Designing a nanobody against SoxZ

The target is the thiosulfate oxidation carrier complex protein SoxZ from Campylobacterales: MKVKAKLKKGVVEVKVLAKSPMAGKEEAKLKKINVEFITHMTAKLNGTVVWEASTGPFLSKDPYFQFSFTGAKEGDTIDIDWVNNLGKTAKASKKIK

The starting nanobody, numbered sequentially rather than by an antibody scheme, is: QVQLQESGGGLVQAGGSLRLSCAGSGRTFSLYEVAWFRQAPGKEREFVSSISSDGSLLVYRDSVKGRFTIARDNAANAVYLQMNSLKPEDTAVYYCAAYDSSTGEEYWGQGTQVTVSS

The two are predicted to dock like this:
């Protein structure tokens, strides 16, 4: 998982590239791969959720997420995590520049 | 069984617009992630756009960004794809699909034809 976080004029813009097949039942059957996709993603600033999304099998492989939030200062850390339908997780931390 | 019905397809000249609708049966359609796919003859089905169940996450295929807009109307139990500045390469059968996270079920519509003439 690759994360970029930049603060500009009081707004943090976050960009996340998640590595995941994002394959539901139909795509897994067509491509002869396992059903595997991210189901939930969370962004926390100092332990407080600032963004989250429930996701499903229809996103493209290696999905790209972009979101914004306020209330952070340069040098704060944003923590990103996700879980998938198989119980796999991934985490990344990034200092806001 | 949940059924999805696409509508709004048709023949349009390049540069024109169409609005596709995906109507879902059942009271819980607002809980589904909904996506649009398309398939041209002899080509693989490809992702076009999706909207999360709460509407907070919208995703677009790069080739349609700025031209297509996905939206949901939970009161109407429908999801829309507004297609502007249509090009001949947008010609395809468009399918809506829905994912129910509580059951893990995927539902697919039968498709609606979009034809863009030059």
């Amino acid at each position: 998982m690759k994360v970029k976080a930049k603060l500009k004029k009081g707004v943090v813009e976050v960009k996340v590239l998640a590595k995941s097949p994002m394959a539901g039942k139909e795509e897994a059957k067509l491509k002869k791969i396992n059903v595997e996709f991210i189901t939930h993603m969370t962004a926390k600033l100092n332990g407080t959720v600032v963004w989250e999304a429930s996701t499903g099998p229809f996103l493209s492989k290696d999905p790209y997420f972009q979101f914004s939030f306020t209330g952070a200062k340069e040098g704060d850390t944003i923590d990103i995590d996700w879980v998938n339908n198989l119980g796999k997780t991934a985490k990344a931390s990034k200092k806001i520049k | 069984q949940v059924q999805l019905q696409e509508s709004g397809g048709g023949l349009v000249q390049a540069g024109g617009s169409l609005r596709l609708s995906c109507a879902g049966s059942g009271r819980t359609f607002s809980l589904y992630e909904v996506a649009w796919f398309r398939q041209a003859p002899g080509k693989e089905r490809e992702f076009v756009s999706s909207i999360s169940s709460d509407g907070s996450l919208l995703v677009y295929r790069d080739s349609v960004k700025g031209r297509f807009t996905i939206a949901r109307d939970n009161a109407a139990n429908a999801v829309y794809l507004q297609m502007n500045s249509l090009k001949p390469e947008d010609t395809a059968v468009y399918y809506c699909a829905a994912y129910d996270s509580s059951t893990g079920e995927e539902y697919w519509g039968q498709g609606t034809q979009v034809t863009v003439s030059s």

All structures and binding effects described here are computed, not measured.

Nanobody E33 (CDR1) lies against target G56 and F58 and hydrogen-bonds to the G56 backbone. Nanobody E106 (CDR3) contacts target G24, K25 and F58 and hydrogen-bonds to the K25 and E26 backbone. Do the mutations E33->P and E106->T compromise binding relative to the starting design, our first template?

Prediction: Yes, they compromise it, and the mutant has no reliable pose. Losing both glutamates' hydrogen bonds is a plausible cause.

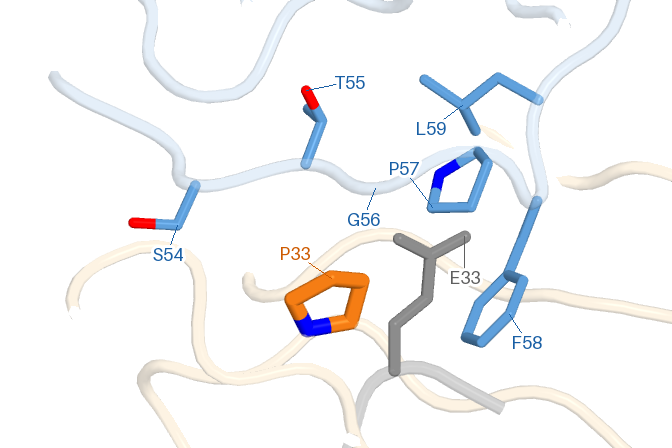
E33->P near target G56 and F58, with the old side chain gray, the new one orange and target residues blue. These views use one predicted model apiece and draw its polar contacts as dashes; the description keeps to bonds found in a majority of the models.

Nanobody E105 (CDR3) only grazes target K25. If E105->D accompanies E33->W, at the position beside target G56 and F58, does the mutant bind more tightly than the template does?

Prediction: Yes, more tightly, and it becomes the template. W33 rests on target T55, F58 and L59 and hydrogen-bonds to the F58 backbone, while D105 makes no lasting contact. The broad ring probably suits this largely nonpolar patch.

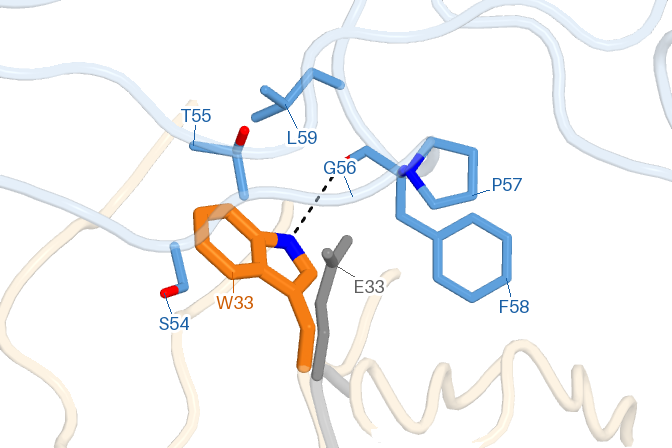
E33->W near target T55, F58 and L59.

Nanobody L57 (CDR2) touches target W51, and Y99 (CDR3) covers target F37, G56, P57 and F58. Do L57->Y and Y99->E make the nanobody a weaker binder?

Prediction: Yes, far weaker, with no dependable pose. A charge probably fits poorly where a ring covered nonpolar groups, although Y57 may share the blame.

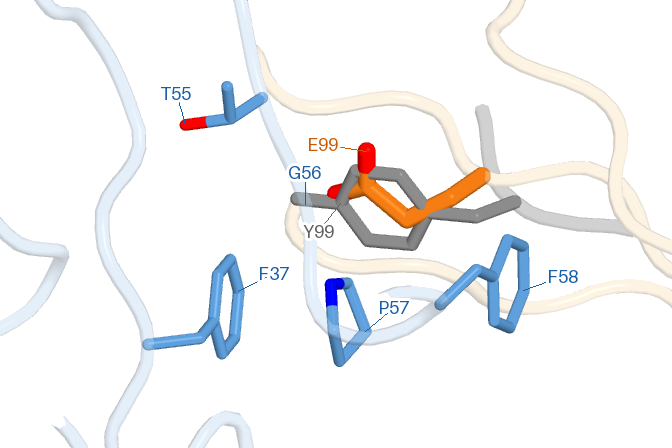
Y99->E near target F37, P57 and F58.

Nanobody V34 (CDR1) has no consistent target contact, and L57 still meets target W51. Do V34->L and L57->W compromise binding relative to the template?

Prediction: No, they improve it, and both are kept. W57 spreads over target A53, T55 and F65, and this wider coverage likely helps, since L34 stays out of contact. Nanobody E44 also reaches target K31, while W33 loses its packing on target L59.

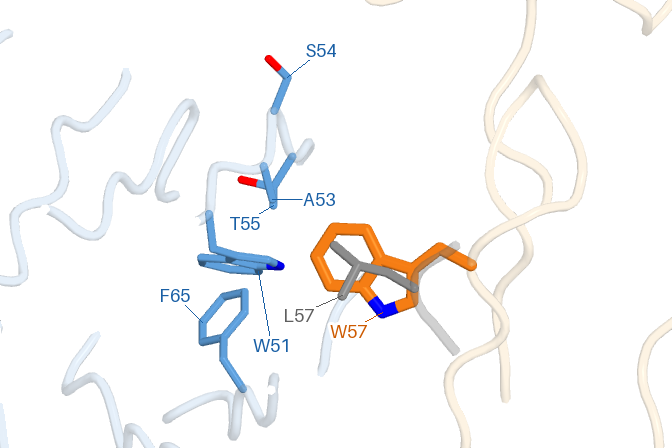
L57->W near target W51, A53, T55 and F65.

Nanobody W33 now just brushes target S54, T55, F58 and L59, while A35 (CDR1) sits against target F58. Does the W33->V, A35->V mutant bind more tightly than the template does?

Prediction: No, much less tightly, and its placement is uncertain. Valine may be too short at 33, too bulky at 35, or both.

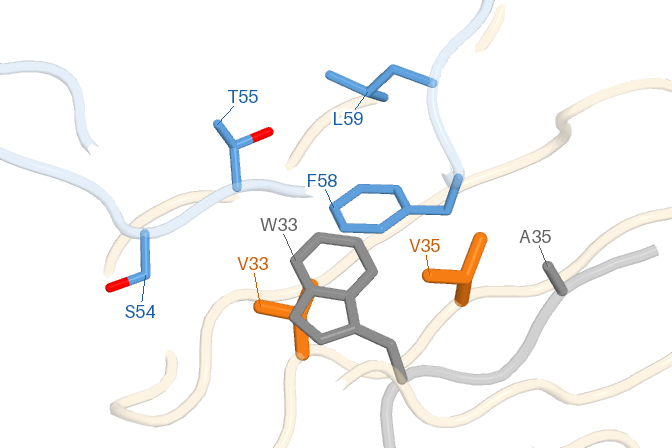
W33->V and A35->V near target T55, F58 and L59.

Nanobody S50 (CDR2) touches target F58 and hydrogen-bonds to its backbone. D105 skims target K25, and E106 holds the target's K25 and E26 backbone. Do S50->L, D105->Q and E106->D make this a weaker binder?

Prediction: Yes, much weaker, and no convincing pose emerges. Leucine lacks serine's hydroxyl and could crowd target F58, but the three effects cannot be separated.

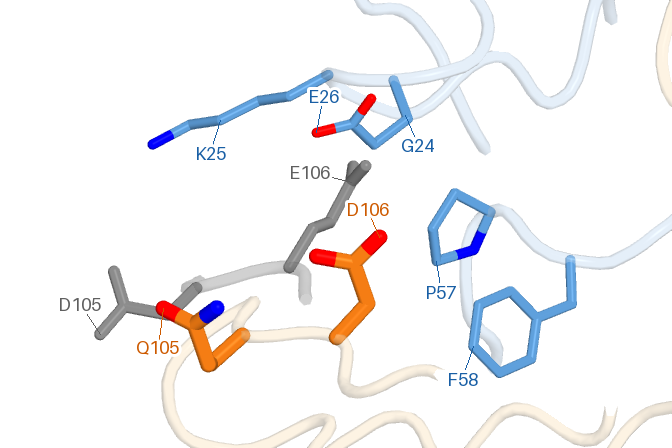
E106->D and D105->Q near target G24, K25 and E26.

Nanobody A35 and Y99 both border target F58, with Y99 also covering target F37, G56 and P57. Do A35->L and Y99->L compromise binding?

Prediction: Yes, severely, leaving no trustworthy pose. Being hydrophobic is apparently not enough: leucine may overfill position 35 and make a poor substitute for the flat ring at 99.

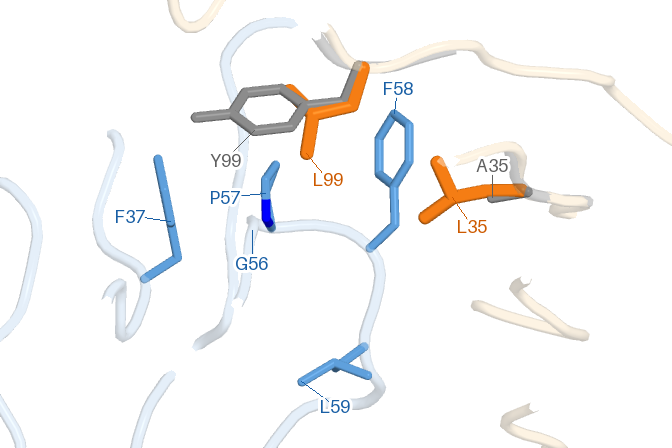
Y99->L and A35->L near target F37, P57 and F58, with the mutant laid onto the earlier design's pose.

S50->T alters the serine bonded to the target's F58 backbone, and Y99->F removes the hydroxyl from the ring over target F37 and P57. Does this mutant bind more tightly than the template does?

Prediction: No, far less tightly. F99 keeps tyrosine's packing partners, but T50 loses the hydrogen bond and only grazes target F58 and L59. Threonine's extra methyl may fit badly, though the missing hydroxyl at 99 could also matter.

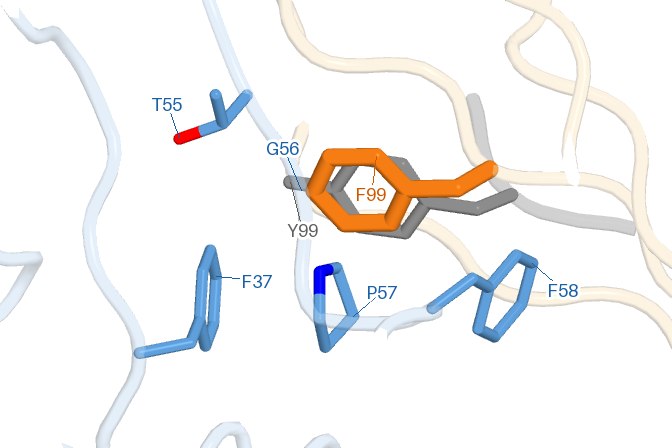
Y99->F near target F37, G56, P57 and F58.

The backbone of nanobody G104 (CDR3) hydrogen-bonds to target K25, and E106 lies along target G24, K25 and E26. Do G104->N and E106->D make the nanobody a weaker binder?

Prediction: No, binding is about unchanged, and the template stays. D106 preserves the hydrogen bonds to the target backbone. N104 trades its K25 bond for contact with target F37, D105 forms a salt bridge with target K25, and nanobody E44 and W108 each lose a contact. Gains and losses seem to cancel.

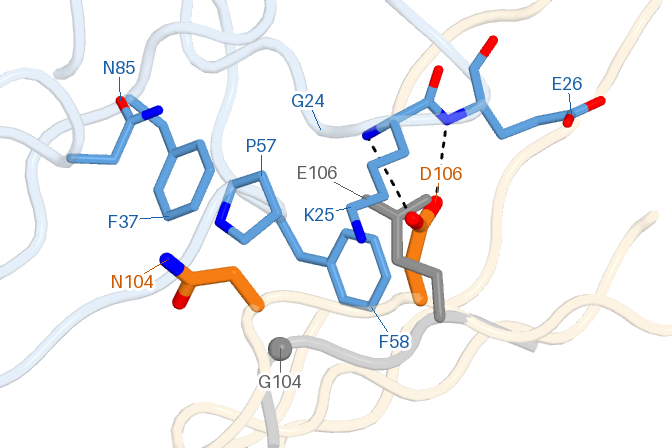
E106->D and G104->N near target K25, E26 and F37.

Nanobody V59 (CDR2) leans on target L59, while D105 scarcely reaches target K25. Do V59->P and D105->H compromise binding relative to the template?

Prediction: No, they roughly match it, and neither is adopted. P59 still touches target L59 and H105 has no stable contact, suggesting that both positions are tolerant.

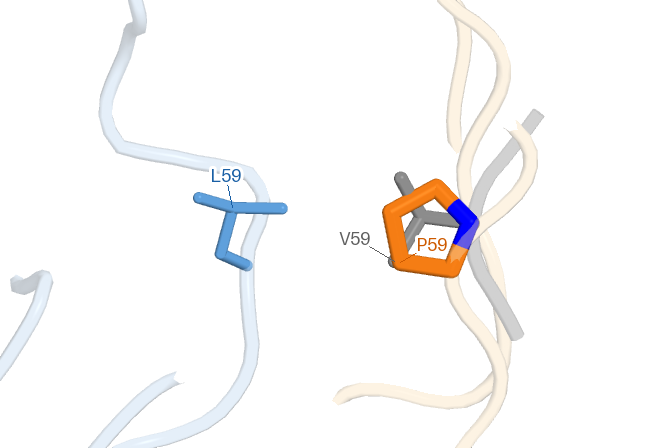
V59->P beside target L59.

Nanobody A97 (CDR3) abuts target F58, Y99 covers target F37 and G56 to F58, and G104 bonds through its backbone to target K25. Does the A97->G, Y99->W, G104->N mutant bind more tightly than the template does?

Prediction: Yes, more tightly, so all three are carried forward. W99 covers the same residues as tyrosine, N104 keeps the backbone bond, and G97 hardly touches target F58. The contacts do not explain the gain, though a larger ring might cover the patch more fully.

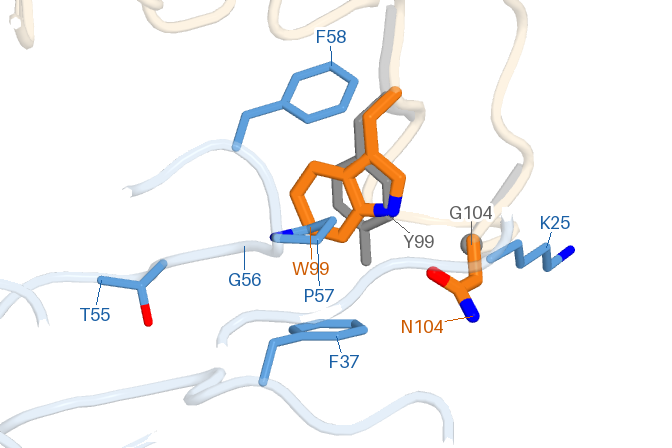
Y99->W and G104->N near target K25, F37, P57 and F58.

Nanobody V59 rests on target L59, and the N104 backbone bonds to target K25. Do V59->S and N104->Y make this a weaker binder?

Prediction: No, a stronger one, which becomes the template. Y104 retains the backbone bond and adds packing against target F37, while S59 only brushes target L59. The new contact between aromatic side chains is the likelier source of the gain.

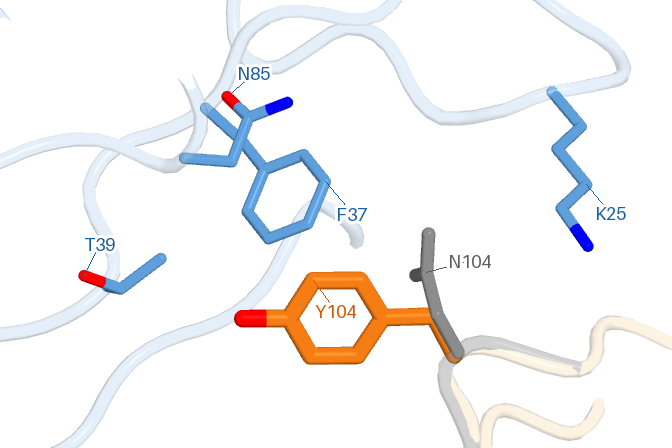
N104->Y near target K25, F37 and T39.

Nanobody W33 lies on target T55 and F58, and G97 is at the edge of contact with that same F58. Do W33->V and G97->L compromise binding?

Prediction: Yes, greatly, and the complex cannot be placed with confidence. Valine gives up the ring's surface, and leucine may intrude on the space target F58 needs.

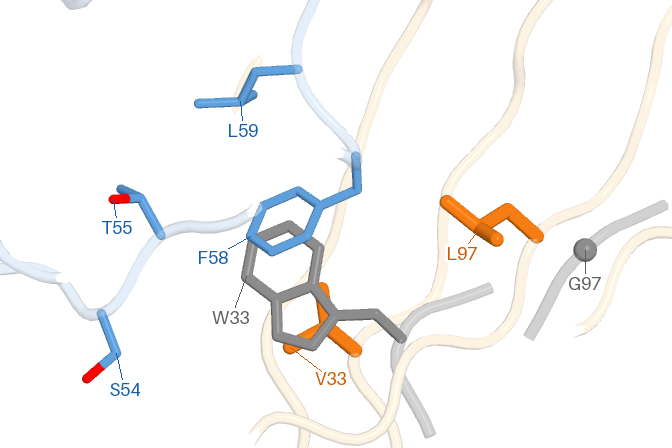
W33->V and G97->L near target T55, F58 and L59.

Nanobody A35 adjoins target F58, and E106 hydrogen-bonds to the target's K25 and E26 backbone. Does the A35->W, E106->Y mutant bind more tightly than the template does?

Prediction: No, far less tightly, with no credible pose. Tryptophan probably cannot fit at 35, and tyrosine lacks the carboxylate that accepts hydrogen bonds from backbone amides.

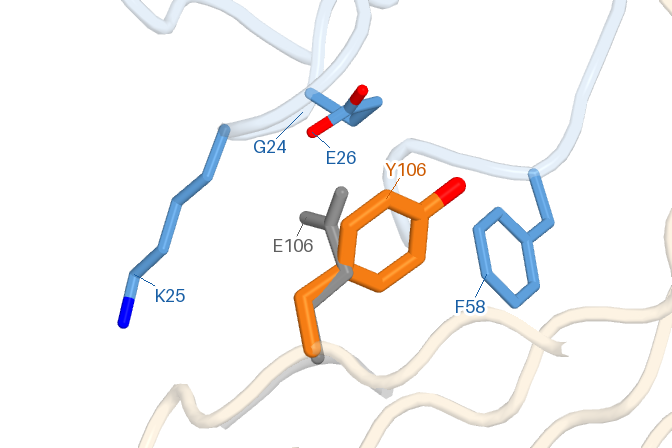
E106->Y near target G24, K25 and E26, with the mutant laid onto the earlier design's pose.

Nanobody S50 bonds to the target's F58 backbone, A98 (CDR3) grazes that residue, and Y104 engages target K25 and F37. Do S50->T, A98->D and Y104->M make the nanobody a weaker binder?

Prediction: Yes, much weaker. T50 keeps the hydrogen bond this time but no longer packs against target F58, and D98 still only grazes it. M104 touches target F37 but loses the K25 bond. Nanobody W33, W57 and W108 also lose contacts, suggesting a shifted fit with no single clear cause.

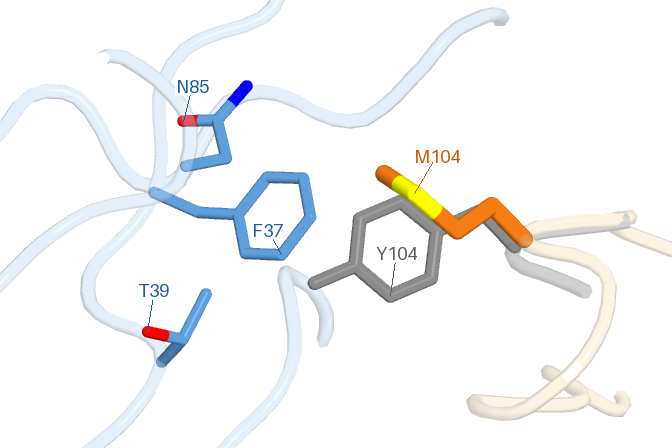
Y104->M near target F37, T39 and N85.

Nanobody L34 lightly touches target F58, A35 sits against it, and Y104 meets target K25 and F37. Do L34->F, A35->H and Y104->R compromise binding relative to the template?

Prediction: Yes, badly, and no reliable pose remains. Histidine may crowd target F58, and arginine brings a positive charge near target K25.

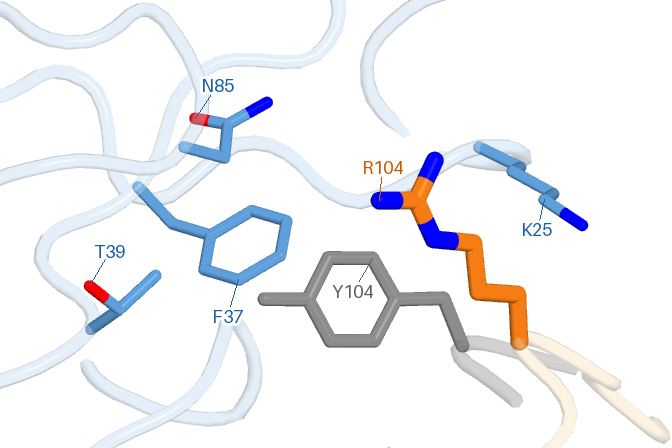
Y104->R near target K25 and F37, with the mutant laid onto the earlier design's pose.

The best design overall is the template reached with V59->S and N104->Y: QVQLQESGGGLVQAGGSLRLSCAGSGRTFSLYWLAWFRQAPGKEREFVSSISSDGSWLSYRDSVKGRFTIARDNAANAVYLQMNSLKPEDTAVYYCGAWDSSTYDEYWGQGTQVTVSS

It carries E33->W, V34->L, L57->W, V59->S, A97->G, Y99->W, G104->Y and E105->D. It is predicted to bind far better than the starting nanobody, with a confidently modelled interface.

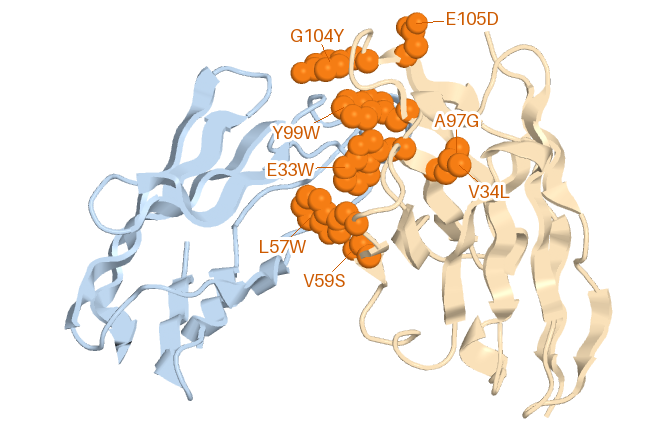
The final complex, with the target pale blue, the nanobody pale orange and side chains that differ from the start as orange spheres.

The predictions favor a nanobody that encloses target F58 with aromatic side chains: W33, W99 and framework F37, F47 and W108. Between them, they favor small residues, namely A35, glycine or alanine at 97, and S50 with its bond to the target backbone. Further out, nanobody W57 covers target A53, T55, L59 and F65, and Y104 meets target F37. Position 106 suits an acid that holds the target's K25 and E26 backbone, and framework R45 forms a salt bridge with target E27. Nanobody positions 59 and 105 appear flexible.

Mutations always came in groups, so individual effects are inferred. With that caveat, the predictions argue against enlarging nanobody positions 35 or 50, leucine at 97, valine or proline at 33, a non-aromatic residue at 99, and losing the acid at 106.